# Single mutations in a helical minibinder against a 4-fold beta flower domain protein

## Sequences and site

The target was a 4-fold beta flower domain-containing protein from Pseudomonadota, of which the sequence may be a single domain. The binder was a minibinder of 94 residues.

Target sequence: MTFSFYDKNGRAYAYSDDGVHIYTYVGKPIGYIHDESIYSISGKHIGYFNKGSLLDANGNTLLFTEKSSSGPLKPIRQLKPIKGIKQIMPIKGIRQIRPIKPITSLGWSSQTPESIFE

Starting binder sequence: GNSAISRALMRRLRRLQRRINRLINPNDPIHRFIRRMVRDFLRILRELRTREQARQRAEDNRPVLYEAVRRHLGPRGARYLDRMFRAIERFLAQ

This is the structural model for those sequences.
Amino acid sequence: MTFSFYDKNGRAYAYSDDGVHIYTYVGKPIGYIHDESIYSISGKHIGYFNKGSLLDANGNTLLFTEKSSSGPLKPIRQLKPIKGIKQIMPIKGIRQIRPIKPITSLGWSSQTPESIFE
Amino acid sequence: GNSAISRALMRRLRRLQRRINRLINPNDPIHRFIRRMVRDFLRILRELRTREQARQRAEDNRPVLYEAVRRHLGPRGARYLDRMFRAIERFLAQ
């Protein structure tokens, strides 16, 4: 199961090959999917993974996948970069308690994926 | 350069857009946002140069627009939107 996470400009920011672990295209592990949410490696709750899109805490879309069926209009997806060699996955931190799931909006998040996955 | 979408198809899509717009309550900010979504979808579709780009834009946004239109503008709006996407799909299948 493989898919890519695209930003509001259609750039492929990250991908997953196993439907769980998330890497940037240079091979850096940045997070993972658990129980309809995405967490950073340290266990920070990044957002909700809902109907094929990553939502911020306000229900706005941060990233979308090829399977997205909700949220804002999707841009044309740009060509994916060549995948770099994956780094070794670090030991995952303790997950934060999942916050209350927001109502999905029709808009894009004002946050950038780079700032959230820091 | 010429658009991937014919002038005749765009005229049909704009007629359907006007029918959807008649369902818009201009005092409802969600309705205004949906009107903008439909407008922006068609504007960008007209600007695309390849049939593959047009196909991708339609495929990626059919469920997105359908959900928004059906939920907030009801089944009549959804029927006009469905006609819009069917027309695009038939054109691109040629």
């Amino acid at each position: 199961m493989t898919f890519s996470f695209y930003d509001k400009n259609g750039r492929a920011y990250a991908y997953s090959d196993d439907g769980v672990h998330i890497y940037t295209y240079v091979g850096k592990p940045i997070g993972y999917i658990h129980d309809e949410s995405i967490y950073s490696i340290s266990g920070k709750h990044i957002g909700y993974f809902n109907k094929g899109s990553l939502l911020d805490a306000n229900g706005n879309t941060l990233l979308f996948t090829e399977k997205s069926s909700s949220g804002p209009l999707k841009p044309i997806r740009q060509l994916k970069p060549i995948k770099g060699i994956k780094q070794i996955m670090p030991i995952k931190g303790i997950r934060q308690i999942r916050p209350i799931k927001p109502i999905t909006s029709l808009g894009w998040s004002s946050q950038t994926p780079e700032s959230i996955f820091e | 350069g010429n658009s991937a979408i014919s002038r005749a198809l765009m005229r049909r899509l704009r007629r359907l857009q006007r029918r959807i717009n008649r369902l818009i309550n201009p005092n409802d900010p969600i309705h205004r946002f949906i009107r903008r979504m439909v407008r922006d979808f068609l504007r960008i579709l007209r600007e695309l140069r390849t049939r593959e780009q047009a196909r991708q834009r339609a495929e990626d946004n059919r469920p997105v627009l359908y959900e928004a239109v059906r939920r907030h503008l009801g089944p009549r709006g959804a029927r006009y939107l469905d006609r819009m996407f069917r027309a695009i799909e038939r054109f691109l299948a040629q």

Every structure and every verdict on binding below was computed; none was measured in an experiment.

The site lay in target loops. It comprised K51, the stretch from S68 to R77, and L106. Nonpolar side chains (P72, L73, P75, I76, L106) alternated there with small ones (the serines and G71) and with the positive charges of K51, K74 and R77. The binder met it with helices 2 and 3 and the loop between them. From helix 2, F33, M37 and F41 lay against L106, P72 and L73, and from the loop L48 covered I76. On helix 3, D60 formed a salt bridge with R77, while Q56, R57 and N61 hydrogen-bonded to the target's backbone. P63 and V64 sat over the serines, L65 on L73, and A68 on L106.

Each round tested one mutation on the incumbent, the best design so far, which at the outset was the starting binder.

## P63L

P63, on helix 3 of the binder, rested against the target's S69. The mutation replaced its compact ring with leucine's longer, flexible chain. The binder bearing P63L was predicted to stick to the target much worse than the incumbent, which was retained. The new leucine could not be placed with confidence in the model. Its greater bulk may have been awkward beside a small serine.

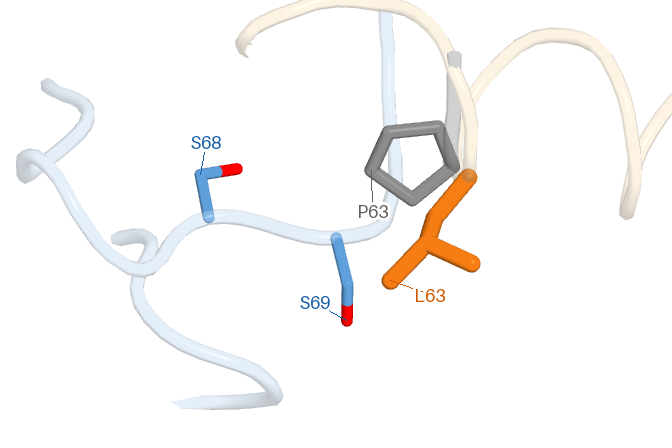
Close-up of P63L, with the old side chain in gray, the new one in orange and target residues S68 and S69 in blue. Each close-up shows one of several predicted models, with close polar atoms joined by dashes; the text follows the consensus of the predictions, so the two can differ.

## E67R

E67, one helical turn beyond P63, made only slight contact with the target's K51 and S69. Arginine reversed its charge. The modelled effect of E67R in the binder was to weaken binding to the target, and the incumbent stayed. R67 lay against K51 and S70 and hydrogen-bonded to the backbone of S69, but it also set one positive charge close to another. That repulsion probably outweighed the added contacts.

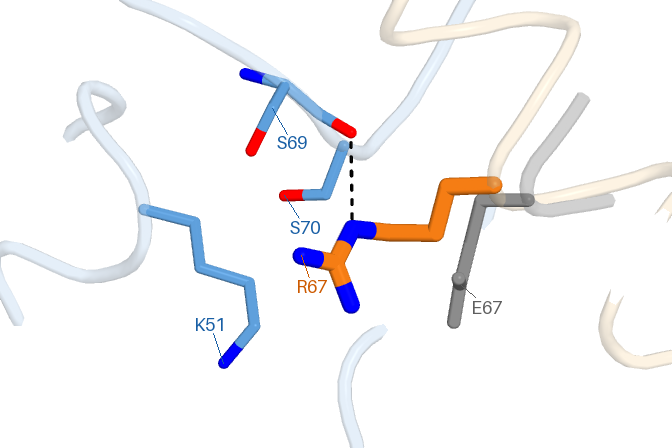
Close-up of E67R, with target residues K51, S69 and S70.

## F41A

F41, on helix 2, covered the target's L73 with its aromatic ring. Alanine cut the side chain back to a single methyl group. Predicted affinity class for F41A: heavily compromised. The incumbent was kept. No reliable placement emerged for A41, and the likely cost was the loss of a large nonpolar surface over L73.

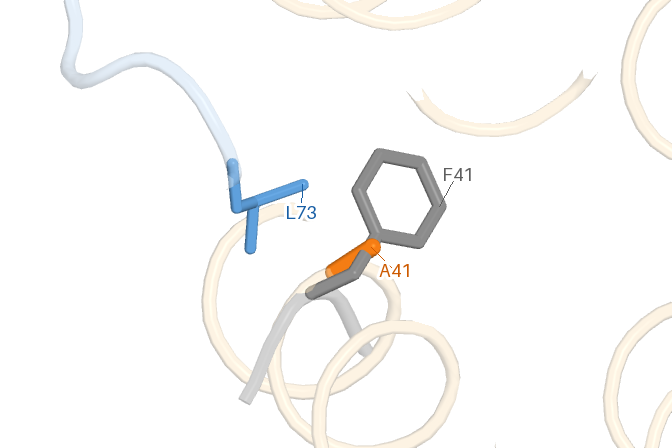
Close-up of F41A, with target residue L73.

## P63A

This round returned to P63 and its contact with S69, this time with a smaller replacement. With P63A, the hold of the binder on the target was predicted to loosen, and the incumbent was unchanged. A63 still touched S69, and D60 gained a contact with K74, so the listed contacts do not account for the decline. Leucine and alanine differ in size but both lack proline's rigid ring, which may be what mattered.

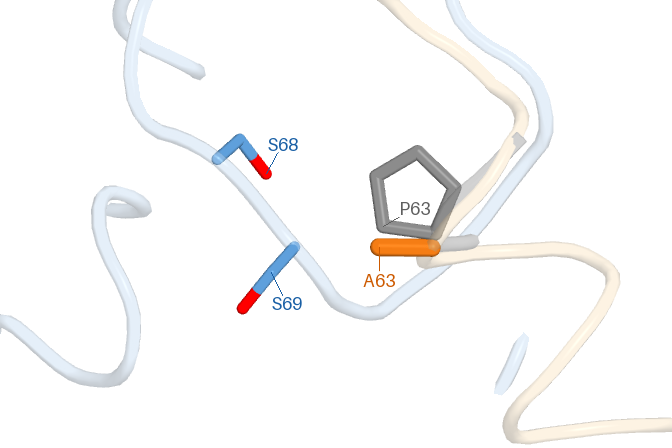
Close-up of P63A, with target residues S68 and S69.

## F33A

F33, near the start of helix 2, laid its aromatic ring on the target's L106. Alanine removed nearly all of that side chain. The binder bearing F33A was predicted to stick to the target far better than the incumbent, and it became the new incumbent. A33 only grazed L106, while R57 gained a contact with I76. Losing a nonpolar contact would ordinarily be expected to cost affinity, so the contacts do not explain the gain.

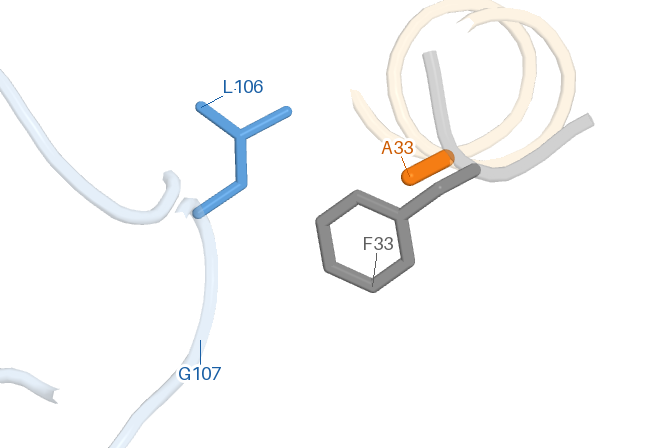
Close-up of F33A, with target residues L106 and G107.

## L48F

L48, in the loop between helices 2 and 3, covered the target's I76. Phenylalanine kept the position nonpolar but made it larger and aromatic. In the model, L48F in the binder weakened binding to the target, and the F33A design remained the incumbent. F48 still lay on I76, so the contact itself survived. The ring's extra bulk may have fitted less well there.

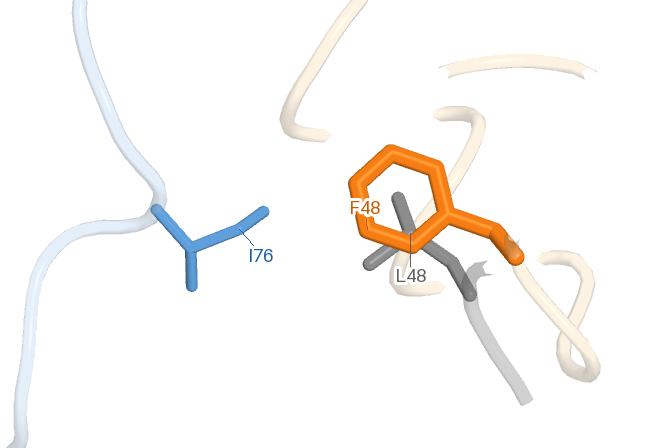
Close-up of L48F, with target residue I76.

## I30T

I30, at the start of helix 2, sat at the edge of the interface and only brushed the target's L106. Threonine introduced a hydroxyl group at similar size. Computed affinity class for I30T: severely compromised. The incumbent stood. T30 made the same faint contact with L106, so the contacts are silent on the cause; a polar group in a nonpolar setting is one plausible reason.

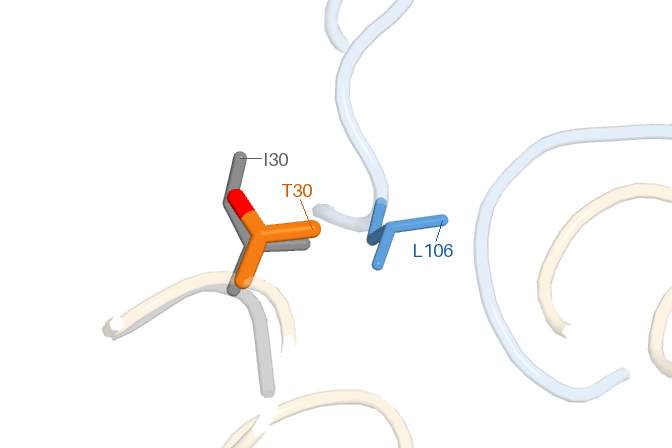
Close-up of I30T, with target residue L106.

## M37Q

M37, in the middle of helix 2, spanned the target's P72, L73 and L106. Glutamine kept a similar length but ended in a polar amide. With M37Q, the predicted hold of the binder on the target loosened greatly, and the incumbent was retained. Q37 kept L73 and L106, lost P72, and gained a hydrogen bond to the backbone of G71. That bond apparently did not repay the placing of a polar group among nonpolar neighbors.

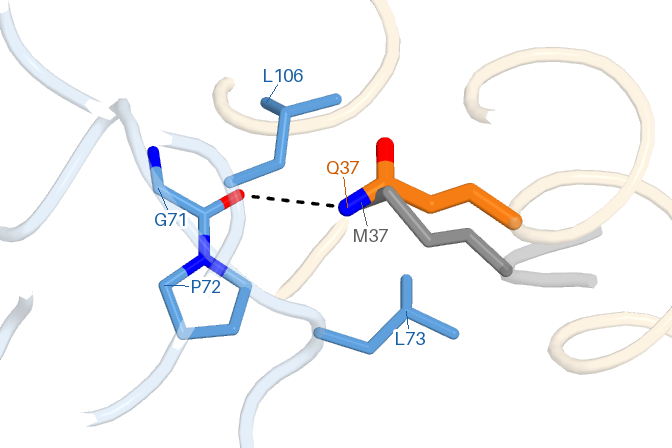
Close-up of M37Q, with target residues G71, P72, L73 and L106.

## V64L

V64, on helix 3, touched the target's S69, S70 and K74. Leucine added one carbon to the side chain. The binder bearing V64L was expected to stick to the target much worse than the incumbent, which did not change. L64 left S69 and reached P72 and L73 while keeping S70 and K74. More nonpolar contact thus came with a poorer prediction, perhaps because the larger side chain disturbed a close fit.

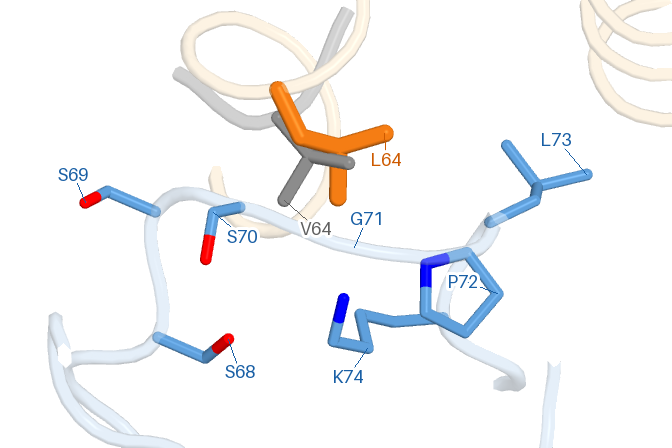
Close-up of V64L, with target residues S68, S69, S70, G71, P72, L73 and K74.

## I30V

I30, with its faint contact to L106, was next shortened by one carbon to valine, which stayed nonpolar. The computed effect of I30V in the binder was to weaken binding to the target, though the drop was smaller than with threonine. The incumbent held. V30 still grazed L106, so the contacts show no difference; the slightly smaller nonpolar surface may have contributed.

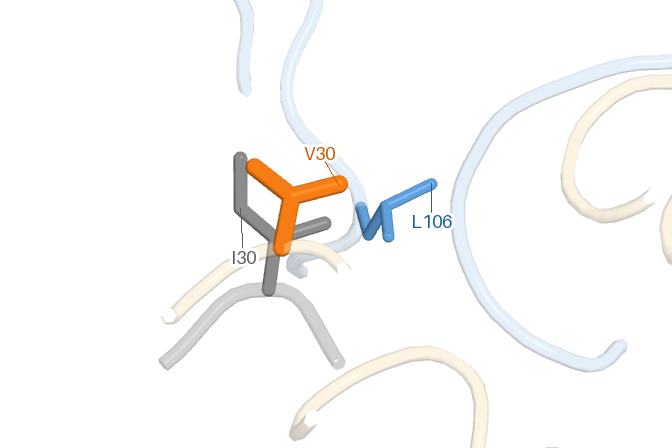
Close-up of I30V, with target residue L106.

## D60Y

D60, on helix 3, formed a salt bridge with the target's R77. Tyrosine replaced the negative charge with a large, neutral aromatic side chain. Predicted affinity class for D60Y: badly compromised. The incumbent was kept. Y60 had no dependable position in the model, and the loss of the charge that had paired with R77 is the likeliest reason.

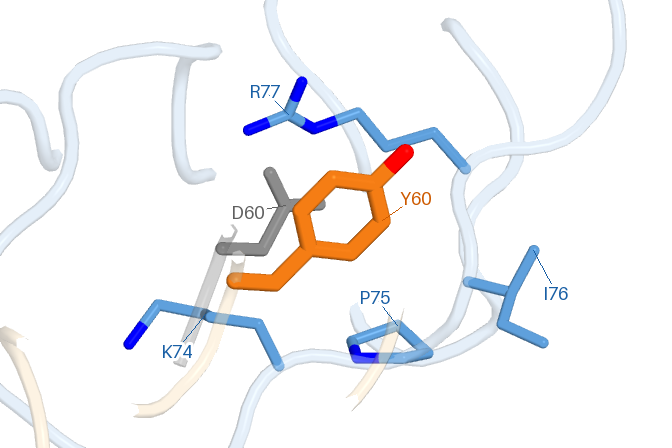
Close-up of D60Y, with target residues K74, P75, I76 and R77.

## F41L

F41 was tested again at its place over L73, now with leucine, which is nonpolar but smaller and without a ring. With F41L, the hold of the binder on the target was predicted to loosen greatly, and the incumbent remained. L41 scarcely reached L73. Elsewhere L48 came away from I76, Q53 and Q56 moved onto I76, and R57 onto P75. Nonpolar character alone seems not to have replaced the aromatic ring's size.

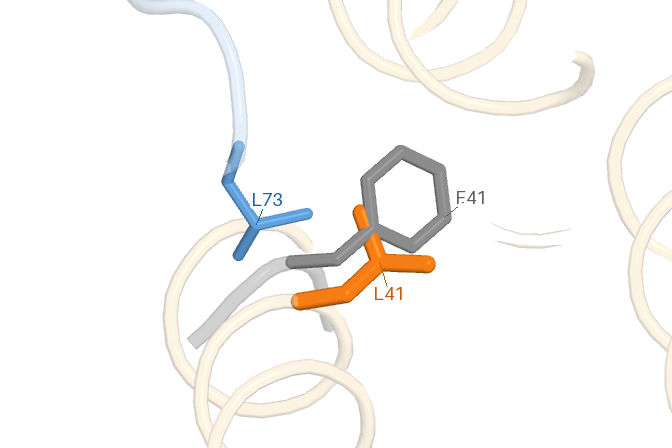
Close-up of F41L, with target residue L73.

## A68L

A68, towards the end of helix 3, made marginal contact with the target's L106 in the incumbent. Leucine offered much more nonpolar surface. The binder bearing A68L was predicted to stick to the target worse than the incumbent, which stayed in place. L68 did settle on L106, and D60 touched K74, but V64 lost its contact with K74 and E67 its salt bridge with K51. The larger side chain may have disturbed these neighbors.

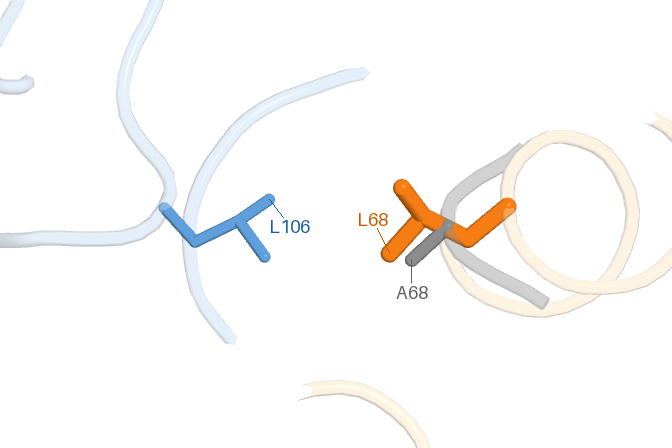
Close-up of A68L, with target residue L106.

## I34F

I34, on helix 2 beside position 33, lightly touched the target's L106. Phenylalanine was larger and aromatic. The model had I34F in the binder weakening binding to the target by a wide margin, so the incumbent was retained. F34 held no lasting contact with the target. Its bulk was probably too great for the space isoleucine had occupied.

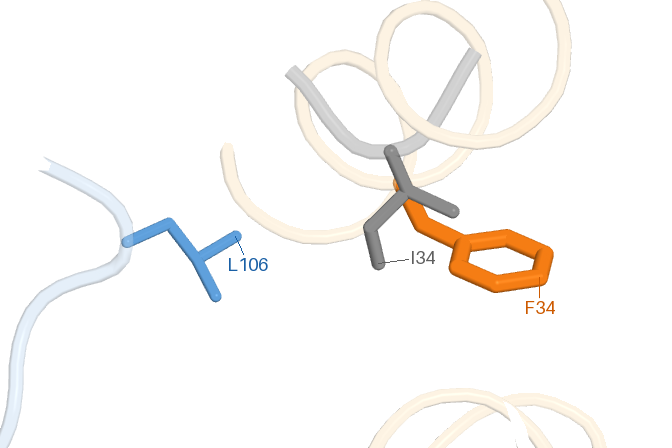
Close-up of I34F, with target residue L106.

## D40E

D40, on helix 2 next to F41, came only marginally near the target's L73. Glutamate kept the negative charge on a longer chain. Computed affinity class for D40E: compromised. The incumbent stood. E40 made fuller contact with L73, but a charged side chain gains little from lying on a nonpolar one, which may be why the closer approach did not help.

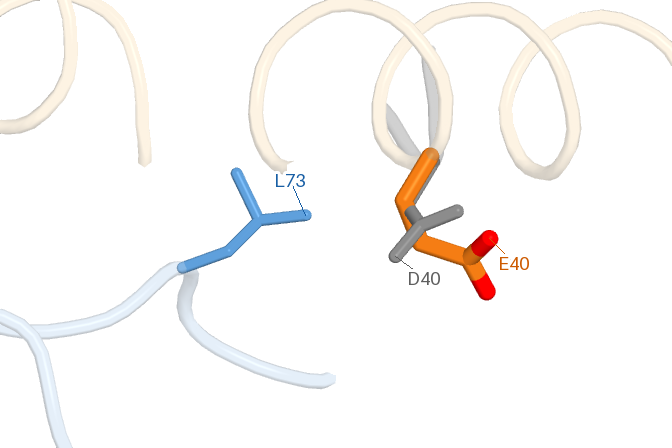
Close-up of D40E, with target residue L73.

## I30D

At I30, still only brushing L106, aspartate put a negative charge in place of a nonpolar side chain. With I30D, the hold of the binder on the target was expected to loosen greatly, and the incumbent was unchanged. D30 kept the faint contact with L106, while L48 left I76, Q53 took its place there and R57 touched P75. A charge probably suited this nonpolar edge poorly, in keeping with the results for threonine and valine.

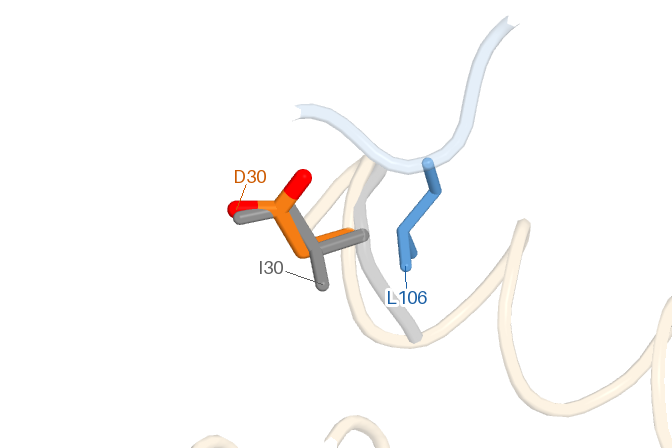
Close-up of I30D, with target residue L106.

## R57F

R57, near the start of helix 3, lay on the target's L73 and I76 and hydrogen-bonded to the backbone of K74. Phenylalanine exchanged its charge for a nonpolar ring. The binder bearing R57F was predicted to stick to the target far better than the incumbent and replaced it, so the incumbent now carried F33A + R57F. F57 lay on I76 alone, and Q56 lost its hydrogen bond to the backbone of R77. An aromatic ring against isoleucine is a favorable pairing, and it may have outweighed the lost bonds.

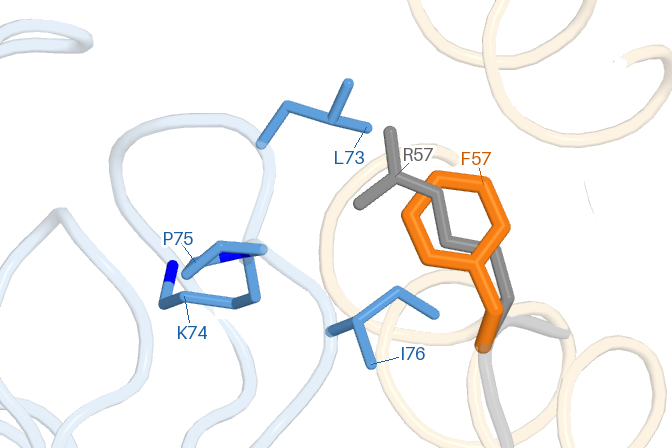
Close-up of R57F, with target residues L73, K74, P75 and I76.

## L48S

L48, the loop residue covering I76, was replaced by serine, which is small and polar. The predicted effect of L48S in the binder was to weaken binding to the target severely, and the F33A + R57F design remained the incumbent. S48 kept no stable contact with the target. I44 and Q53 moved onto I76 and F57 onto P75, but these apparently did not make up for the lost nonpolar side chain.

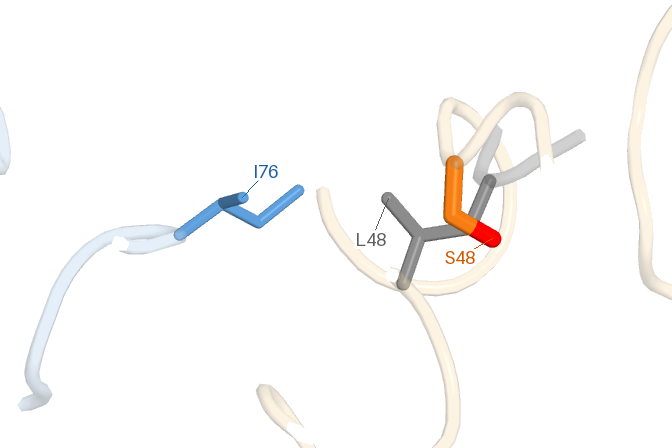
Close-up of L48S, with target residue I76.

## The best design

The best design overall was the starting binder with F33A + R57F. It was predicted to bind far better than the start, and its modelled interface was confident.

Best binder sequence: GNSAISRALMRRLRRLQRRINRLINPNDPIHRAIRRMVRDFLRILRELRTREQARQFAEDNRPVLYEAVRRHLGPRGARYLDRMFRAIERFLAQ

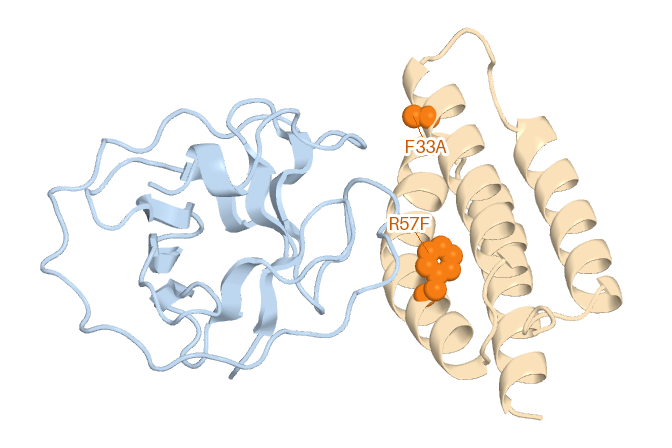
The whole final complex, with the target in pale blue, the binder in pale orange and the side chains that differ from the start as orange spheres.

## What this target wants from a binder

The predictions favor a nonpolar helix 2 and loop, with each side chain closely sized. Position 41 calls for a full aromatic ring over L73, since both leucine and alanine fell far short. Position 37 favors methionine over polar glutamine. Position 48 favors leucine over I76: phenylalanine was worse, and serine much worse. Position 30 favors isoleucine even though it hardly touches the target, and position 34 favors isoleucine over phenylalanine. At position 33 the small alanine was strongly preferred to phenylalanine, for reasons the contacts leave open.

On helix 3, the predictions favor phenylalanine over arginine at position 57, against I76. They also favor acidic side chains opposite the target's positive ones: D60 facing R77 and E67 facing K51. Proline at 63, valine at 64 and alanine at 68 each did better than the larger leucine, and at 63 the smaller alanine fell short too. N61 and L65 kept their contacts in the best design but were never varied, so their importance is untested.

What to avoid, on these predictions, is a positive charge near K51, a polar or charged group at positions 30, 37 or 48, and added bulk where the helices already sit close. Extra contact is a poor guide by itself: V64L, A68L and D40E all gained some and were still predicted to bind worse.